Mutating a minibinder against a DUF5615 domain

The target is a DUF5615 domain-containing protein from Terriglobia: MIALLLDQGLAPGAAAILRERGFDAIHVIEIGLDRADDSDILAAARLQNRTCVTLDHDFHTHLAVAGQGRPSVILLRIEGLVAAEQADLIGSICINCDALLTEGAAVSADGRSLRVRRLPLR

The starting binder is a 76-residue miniprotein: QKKKRRKIKKIIRRIPIFLQALPNLNLGGAEEFELFFTPDGRILLIIDGEIEEVEVTEEEEEEEEEELEKKKKKKQ

Here is the predicted structure of the unmutated complex.
């Protein structure tokens, strides 16, 4: 089961709910990165072998520039989710994409599509 | 706000359908794939930019079963 790092765009409560459900999930506020740049958050996720979860489209740009096979990233392109809904979606992605996220992948989800790209991005 | 919440709940229901389809797909060595939900309720699979049709939904399966049942009744 992959470990998770949720960025500032997600509710801290979503990380707590994921932990109650047995996921190894932390929010950036819990490790003092709540005001950090995207590159610092990605570096922390890679160092700790965590999949980063974000609402920020720019994370995929940072992955492309870095050209590396990790960390995996989950981008949620859905606005207005409450903490429990965030946890539900993130948990479902982790369960169903476990092998892909372990190997290195960028997963994005919106209301009309689910897209997966293996890392490193070309 | 009630309409916005209903729209969000519809979106949340679609994503698990996409995710449940993933383990049953033969993705091979594909670097990129996308599952797309069309407005008419079909699911399209796009592998490395090429479209593959995956049109298995619960509604479509029910309609196919109903059509088969209607055909049986006609034979009687």
């Amino acid at each position: 089961m992959i470990a998770l790092l949720l960025d500032q765009g997600l509710a801290p409560g979503a990380a707590a709910i994921l932990r109650e459900r047995g996921f190894d999930a932390i929010h950036v506020i819990e490790i003092g990165l709540d005001r950090a740049d995207d590159s610092d958050i990605l570096a922390a996720a890679r160092l700790q072998n965590r999949t980063c979860v974000t609402l920020d489209h720019d994370f995929h740009t940072h992955l492309a520039v870095a050209g590396q096979g990790r960390p995996s990233v989950i981008l949620l392109r859905i606005e207005g989710l409450v903490a429990a809904e965030q946890a539900d979606l993130i948990g479902s992605i982790c369960i169903n994409c476990d092998a892909l996220l372990t190997e290195g992948a960028a997963v994005s989800a919106d209301g009309r599509s689910l897209r997966v790209r293996r890392l490193p991005l070309r | 706000q009630k309409k916005k919440r209903r729209k969000i709940k519809k979106i949340i229901r679609r994503i698990p359908i996409f995710l449940q389809a993933l383990p049953n797909l033969n993705l091979g060595g594909a670097e990129e794939f996308e599952l797309f939900f069309t407005p008419d309720g079909r699911i399209l699979l796009i592998i490395d930019g090429e479209i593959e049709e995956v049109e298995v939904t619960e509604e479509e399966e029910e309609e196919e079963e109903e059509e088969l049942e209607k055909k049986k009744k006609k034979k009687q």

The site combines a helical surface on the target, including Glu85, Leu89 and Ile93, with an arginine-rich stretch from Arg112 to Arg118, much of it a strand. The binder lays its first helix across the site and pairs its first strand with the target's. All structures and binding outcomes here come from computer prediction, not from experiment.

Each round mutates the running best, initially the starting binder, and is compared with it. Mutations are always in the binder, and residues numbered 78 or higher belong to the target.

1. What do I8R in the helix and E32W in the strand do together? The pair scores below the running best. Ile8 originally rests against target Gly80, while Glu32 forms salt bridges with Arg115 and Arg117. Tryptophan cannot make those charge pairs, and arginine brings a charge to a nonpolar contact. The variant has no reliable predicted placement, and neither mutation can be blamed alone.

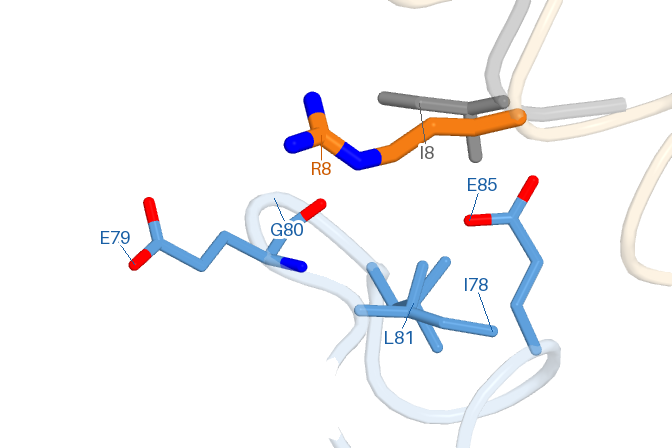
I8R near target Gly80, Leu81 and Glu85, with the old side chain in gray, the new one in orange and target residues in blue. The close-ups each come from a single predicted structure, whose polar contacts are dashed; the discussion ignores those that don't recur across predictions.

2. How does L22K, late in the helix, fare? It is predicted to be harmful. Leu22 makes a hydrophobic contact with target Leu114, and with lysine there the binder's position becomes uncertain. A charged group is probably costly to shield from water beside a leucine.

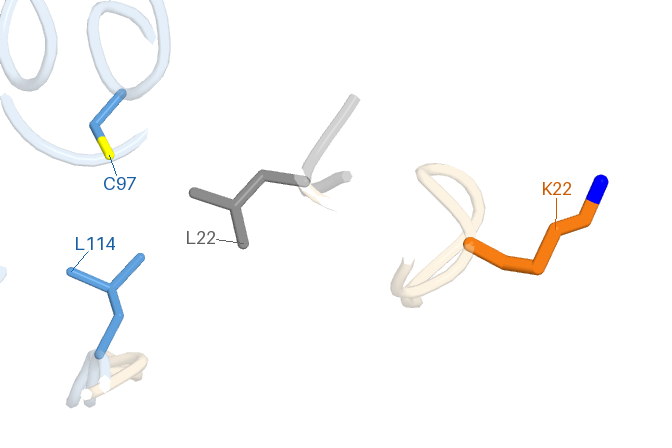
L22K beside target Cys97 and Leu114, with the variant laid onto the earlier design's pose.

3. What happens with E31R and E32Q, where the loop enters the strand? The design ranks about level, and the running best stays. Arg31 keeps the backbone pairing with target Arg118, lies along that residue and adds hydrogen bonds to the backbones of Arg118 and Pro120. However, the salt bridge to Arg122 gives way to like charges sitting close together. Gln32 still touches Arg117 but loses the glutamate's salt bridges. Gains and losses may roughly cancel.

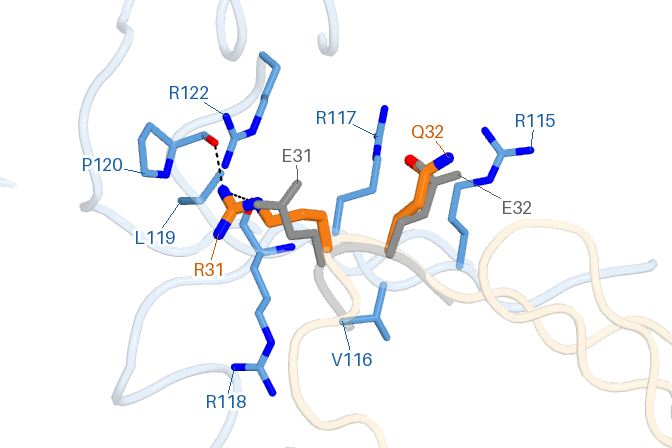
E31R and E32Q along the target stretch from Arg115 to Pro120, with Arg122.

4. What about L25Q in the loop with L35F in the strand? Together they rank lower. Leu25 has no persistent contact with the target, and Leu35 bonds to target Leu114 through its backbone, which phenylalanine could also do. The old contacts therefore do not explain the loss, and the variant's placement is too uncertain to help.

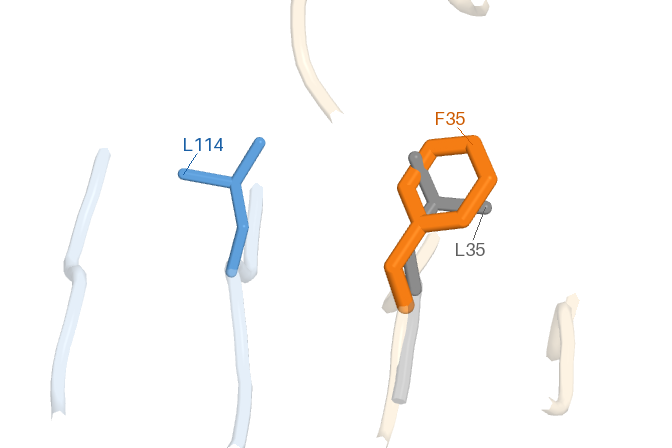
L35F beside target Leu114.

5. How does the strand respond to F33H? The variant scores far below the running best. Phe33 lies against target Leu100 and Val116 and pairs with the Val116 backbone. Histidine keeps a ring but adds polar nitrogens, which likely suit this greasy patch poorly. No dependable bound arrangement emerges.

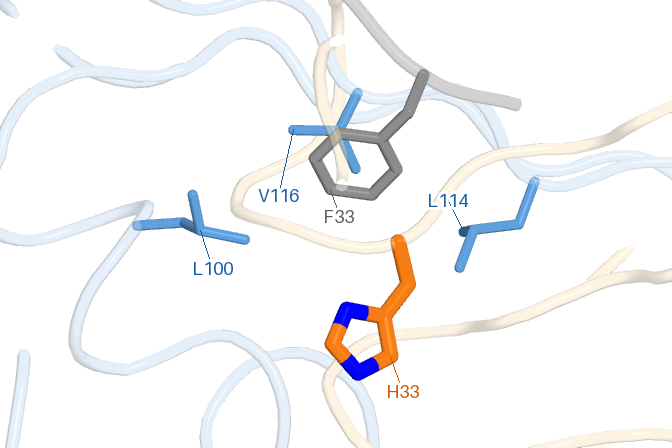
F33H near target Leu100, Leu114 and Val116, with the variant laid onto the earlier design's pose.

6. What is the effect of A30S in the loop? It is computed to be unfavorable. Ala30 hydrogen-bonds to target Arg118 through its backbone, and serine adds only a hydroxyl, yet the modelled binder no longer settles clearly on the site. The contacts offer no explanation.

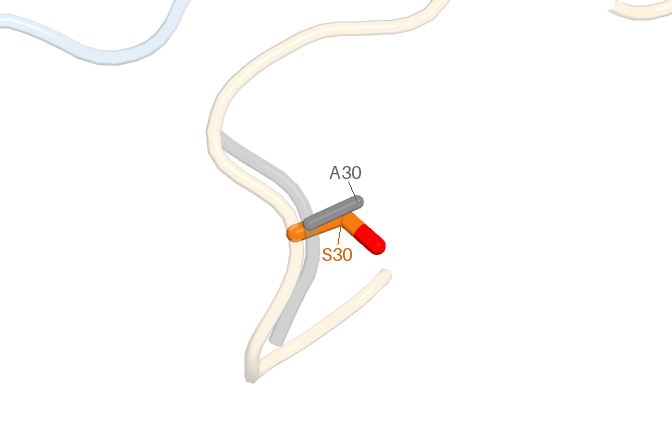
A30S, with no target residue close enough to be drawn.

7. Where do L19N in the helix and E34K in the strand leave the design? It ranks lower. Leu19 nestles among target Ser92, Ile93, Asn96 and Leu114, while Glu34 hydrogen-bonds to Ser113 and lies against Arg115. Asparagine removes hydrophobic surface, and lysine brings positive charge toward an arginine. Either could be responsible, and the new contacts cannot be read with confidence.

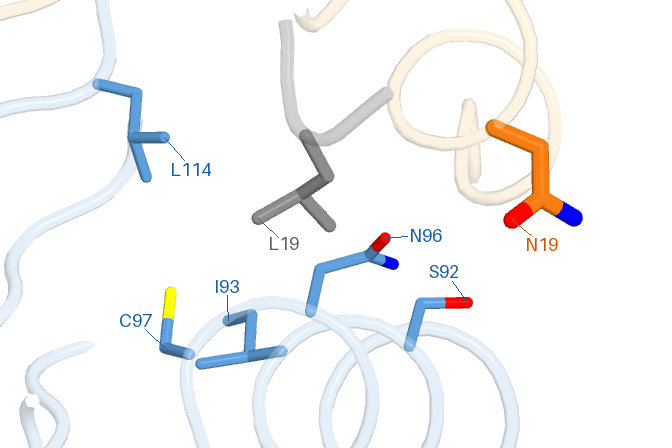
L19N among target Ser92, Ile93, Asn96, Cys97 and Leu114, with the variant laid onto the earlier design's pose.

8. What does E32Q do alone? It scores below the running best, with no trustworthy placement. Glutamine is nearly the shape of glutamate but is neutral, so the lost salt bridges to target Arg115 and Arg117 are the likely cause. The same mutation is tolerated in round 3, where the added contacts of Arg31 may compensate.

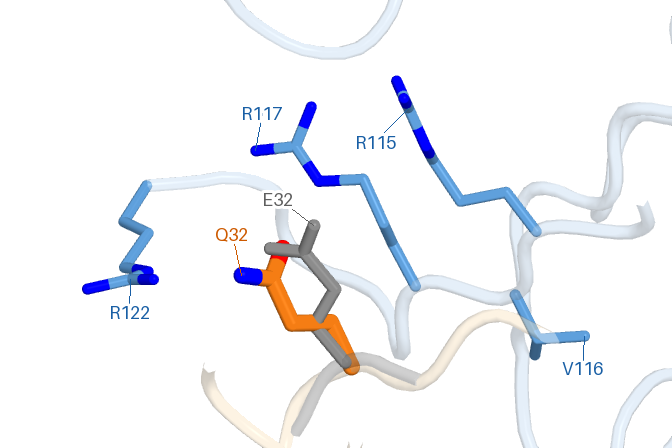
E32Q near target Arg115, Val116, Arg117 and Arg122.

9. And E31D, at the end of the loop? It is predicted to be harmless, with no gain, and is not kept. The shorter aspartate loses the salt bridge to target Arg122 but retains the backbone pairing with Arg118. That salt bridge appears dispensable.

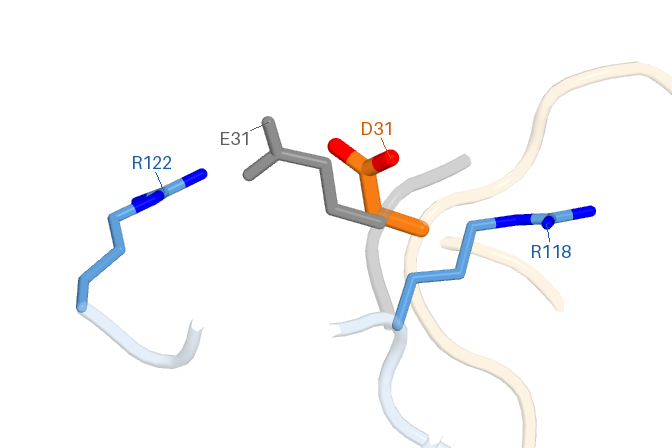
D31 from the E31D mutation, with target Arg118 and Arg122.

10. How do I15L in the helix and F33I in the strand combine? The combination is computed to be unfavorable. Ile15 contacts target Leu89, and Phe33 covers Leu100 and Val116. Both replacements remain hydrophobic, but one moves a branch point and the other removes a ring. With the bound geometry in doubt, this round cannot separate their effects.

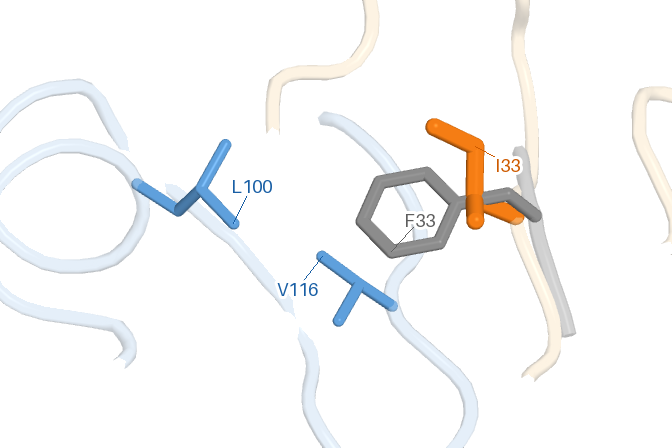
F33I near target Leu100 and Val116.

11. What comes of F18L in the helix? It scores above the running best and takes its place. Phe18 touches target Arg112, Ser113 and Leu114, whereas Leu18 touches just the latter pair. Binder Ile15 now reaches Ala109, and Arg14 comes near the like-charged Arg112. The smaller side chain may let the helix seat more snugly, outweighing that repulsion.

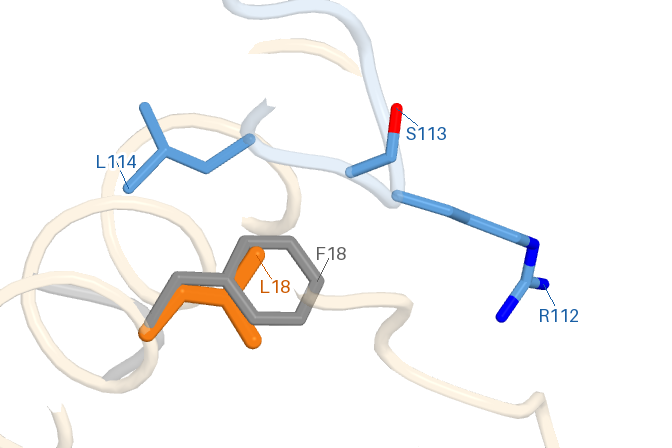
F18L beside target Arg112, Ser113 and Leu114.

12. What follows from I8R in the helix with P39S just past the strand? The design ranks lower. Where Ile8 simply touches target Gly80, Arg8 also hydrogen-bonds to its backbone, contacts Leu81 and forms a salt bridge with Glu85. Binder Arg5 loses its own bonds to Gly80 and Glu85, so one arginine largely replaces another. Residue 39 only grazes Arg112 either way. These contacts do not establish which mutation causes the drop.

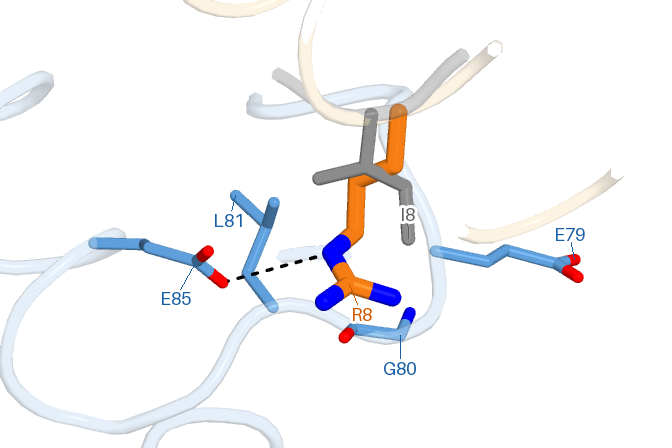
I8R near target Glu79, Gly80, Leu81 and Glu85.

13. How does E34Y in the strand compare? It is predicted to be helpful and joins F18L in the running best. In the preceding best, Glu34 has a hydrogen bond to target Ser113 and a salt bridge to Arg115. Tyrosine gives these up but lies against both residues, and binder Glu32 picks up the salt bridge to Arg115. An aromatic ring is a good partner for arginine, so Arg115 plausibly benefits from having both a ring and an acid nearby.

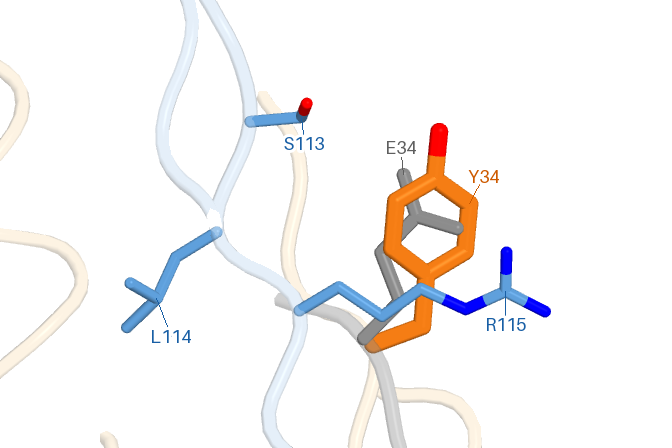
E34Y beside target Ser113, Leu114 and Arg115.

14. What does I12W do in the helix? It scores below the running best. Ile12 touches target Leu81 and Glu85, and tryptophan extends this to Ile78, Asp88 and Leu89. Meanwhile, binder Arg5 loses its bonds to Gly80 and Glu85, and Ile11 loses contact with Ile78. The large ring seems to gain surface by displacing its neighbors.

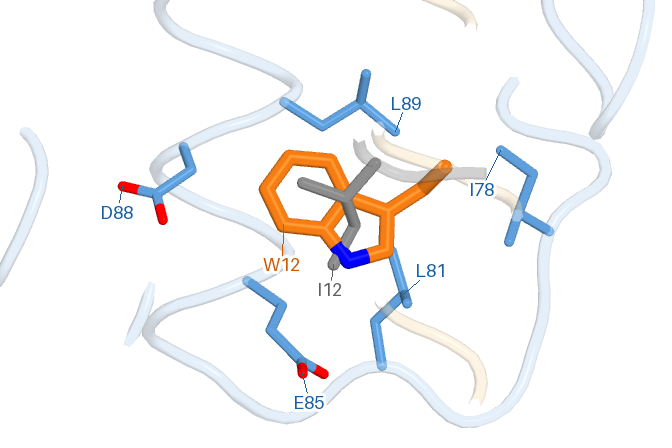
I12W among target Ile78, Leu81, Glu85, Asp88 and Leu89.

15. What is the result of P23N at the end of the helix with E32D in the strand? The pair ranks higher, and both are carried forward. Pro23 has no lasting target contact, while Asn23 just brushes Asn96. Asp32 preserves the salt bridge to Arg115 and the contact with Arg117, and binder Glu31 now rests against Arg118. Removing proline may relax the helix, or the shorter acid may fit better, but neither is tested alone.

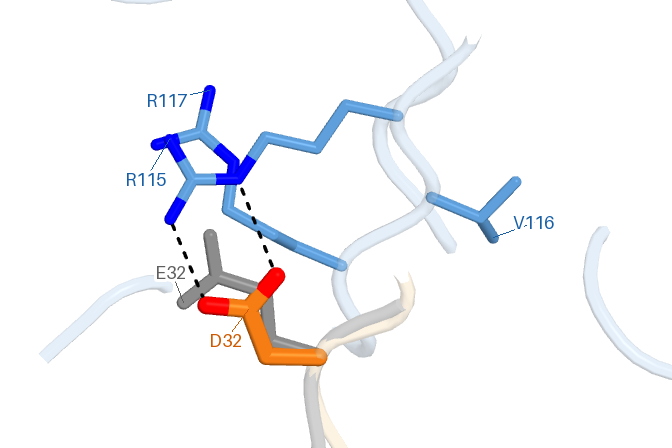
E32D near target Arg115, Val116 and Arg117.

16. What does F33I do by itself in this background? It ranks about the same and is not adopted. By now Phe33 touches target Val116 but no longer Leu100. Isoleucine loses that side-chain contact and keeps the backbone pairing. Set beside the histidine in round 5, this suggests that nonpolar character matters more than a ring, although the backgrounds differ.

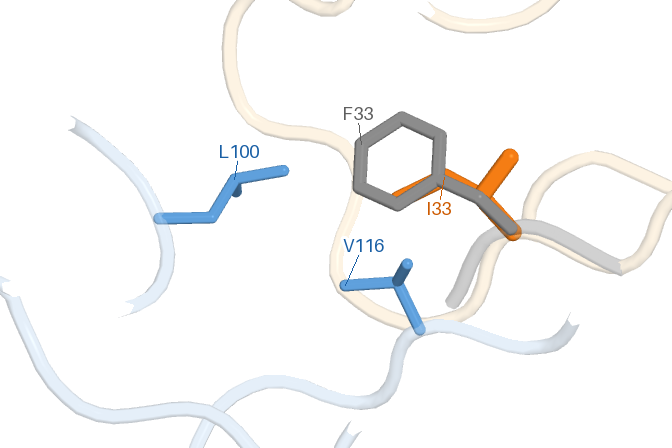
F33I with target Leu100 and Val116.

17. And if P16K in the helix accompanies F33I? The design scores above the running best, and both mutations are kept. Pro16 only skims target Leu89, whereas Lys16 forms a salt bridge with Asp88 and lies against Ser92. Ile33 again keeps only the backbone pairing with Val116. Binder Ile8 gains contact with Glu85, while Ile12 parts from Leu81 and Glu31 stops leaning on Arg118. Since F33I alone is neutral, P16K probably supplies the gain, through its charge pair and perhaps by removing a helix-distorting proline.

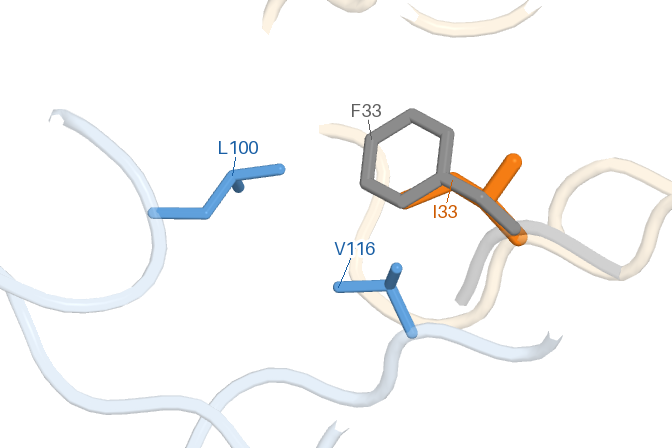
F33I near target Leu100 and Val116, in the variant that also carries P16K.

18. How does L22W fare in the helix? It is computed to be unfavorable. Tryptophan trades the leucine's contact with target Leu114 for Cys97, Leu100 and Val116, and hydrogen-bonds to the Asn96 backbone. Binder Asn23 also settles against Asn96, but Ile8 loses contact with Glu85 and Lys16 with Ser92. The bulky ring may shift the helix. Together with round 2, this points to a preference for a medium-sized nonpolar residue here.

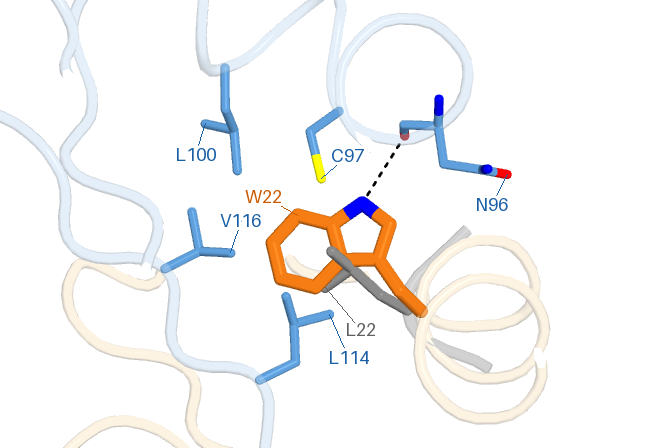
L22W among target Asn96, Cys97, Leu100, Leu114 and Val116.

19. What does I8R do on its own in the helix? It ranks level with the running best, which stands. Ile8 touches target Gly80 and Glu85, while Arg8 touches Leu81 and Glu85 and forms a salt bridge with the latter. As in round 12, binder Arg5 loses its bonds to Gly80 and Glu85. The arginines appear to compete for one acid, with no net benefit.

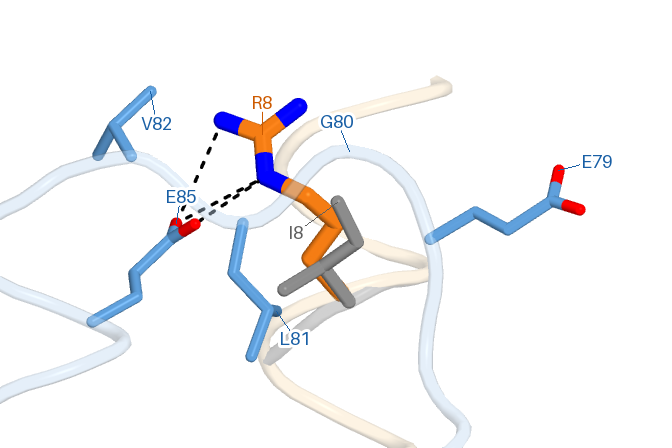
I8R near target Glu79, Gly80, Leu81, Val82 and Glu85.

The best design overall comes from round 17 and carries P16K, F18L, P23N, E32D, F33I and E34Y. It ranks far higher than the start, and its interface is predicted with confidence.

Its sequence is: QKKKRRKIKKIIRRIKILLQALNNLNLGGAEDIYLFFTPDGRILLIIDGEIEEVEVTEEEEEEEEEELEKKKKKKQ

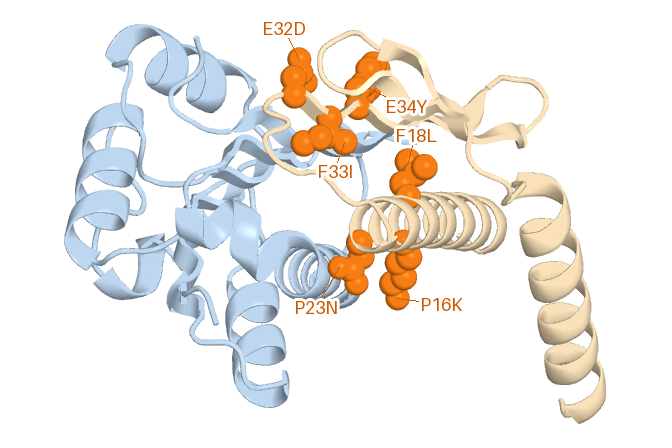
The whole final complex, with the target in pale blue, the binder in pale orange and the side chains that differ from the start as orange spheres.

For this target, the predictions favor a helix with a medium-sized hydrophobic face. Binder Ile11, Ile15, Leu18, Leu19 and Leu22 cover a surface that includes target Ile78, Leu89, Ile93, Ala109 and Leu114. Positive residues flank that face, with Arg5 meeting Glu85 and Lys16 meeting Asp88.

They also favor a strand whose backbone pairs with target Arg118, Val116, Leu114 and Arg112 through binder positions 31, 33, 35 and 37. Position 32 prefers an acid facing Arg115, position 33 a nonpolar side chain, and position 34 a tyrosine against Ser113 and Arg115. The side chain at 31 appears more negotiable.

The predictions argue against lysine at 22, histidine at 33, serine at 30 and removing the charge at 32 without compensation. They also disfavor tryptophan at 12 or 22, where added contacts come with losses elsewhere along the helix, and show no benefit from a second arginine aimed at Glu85.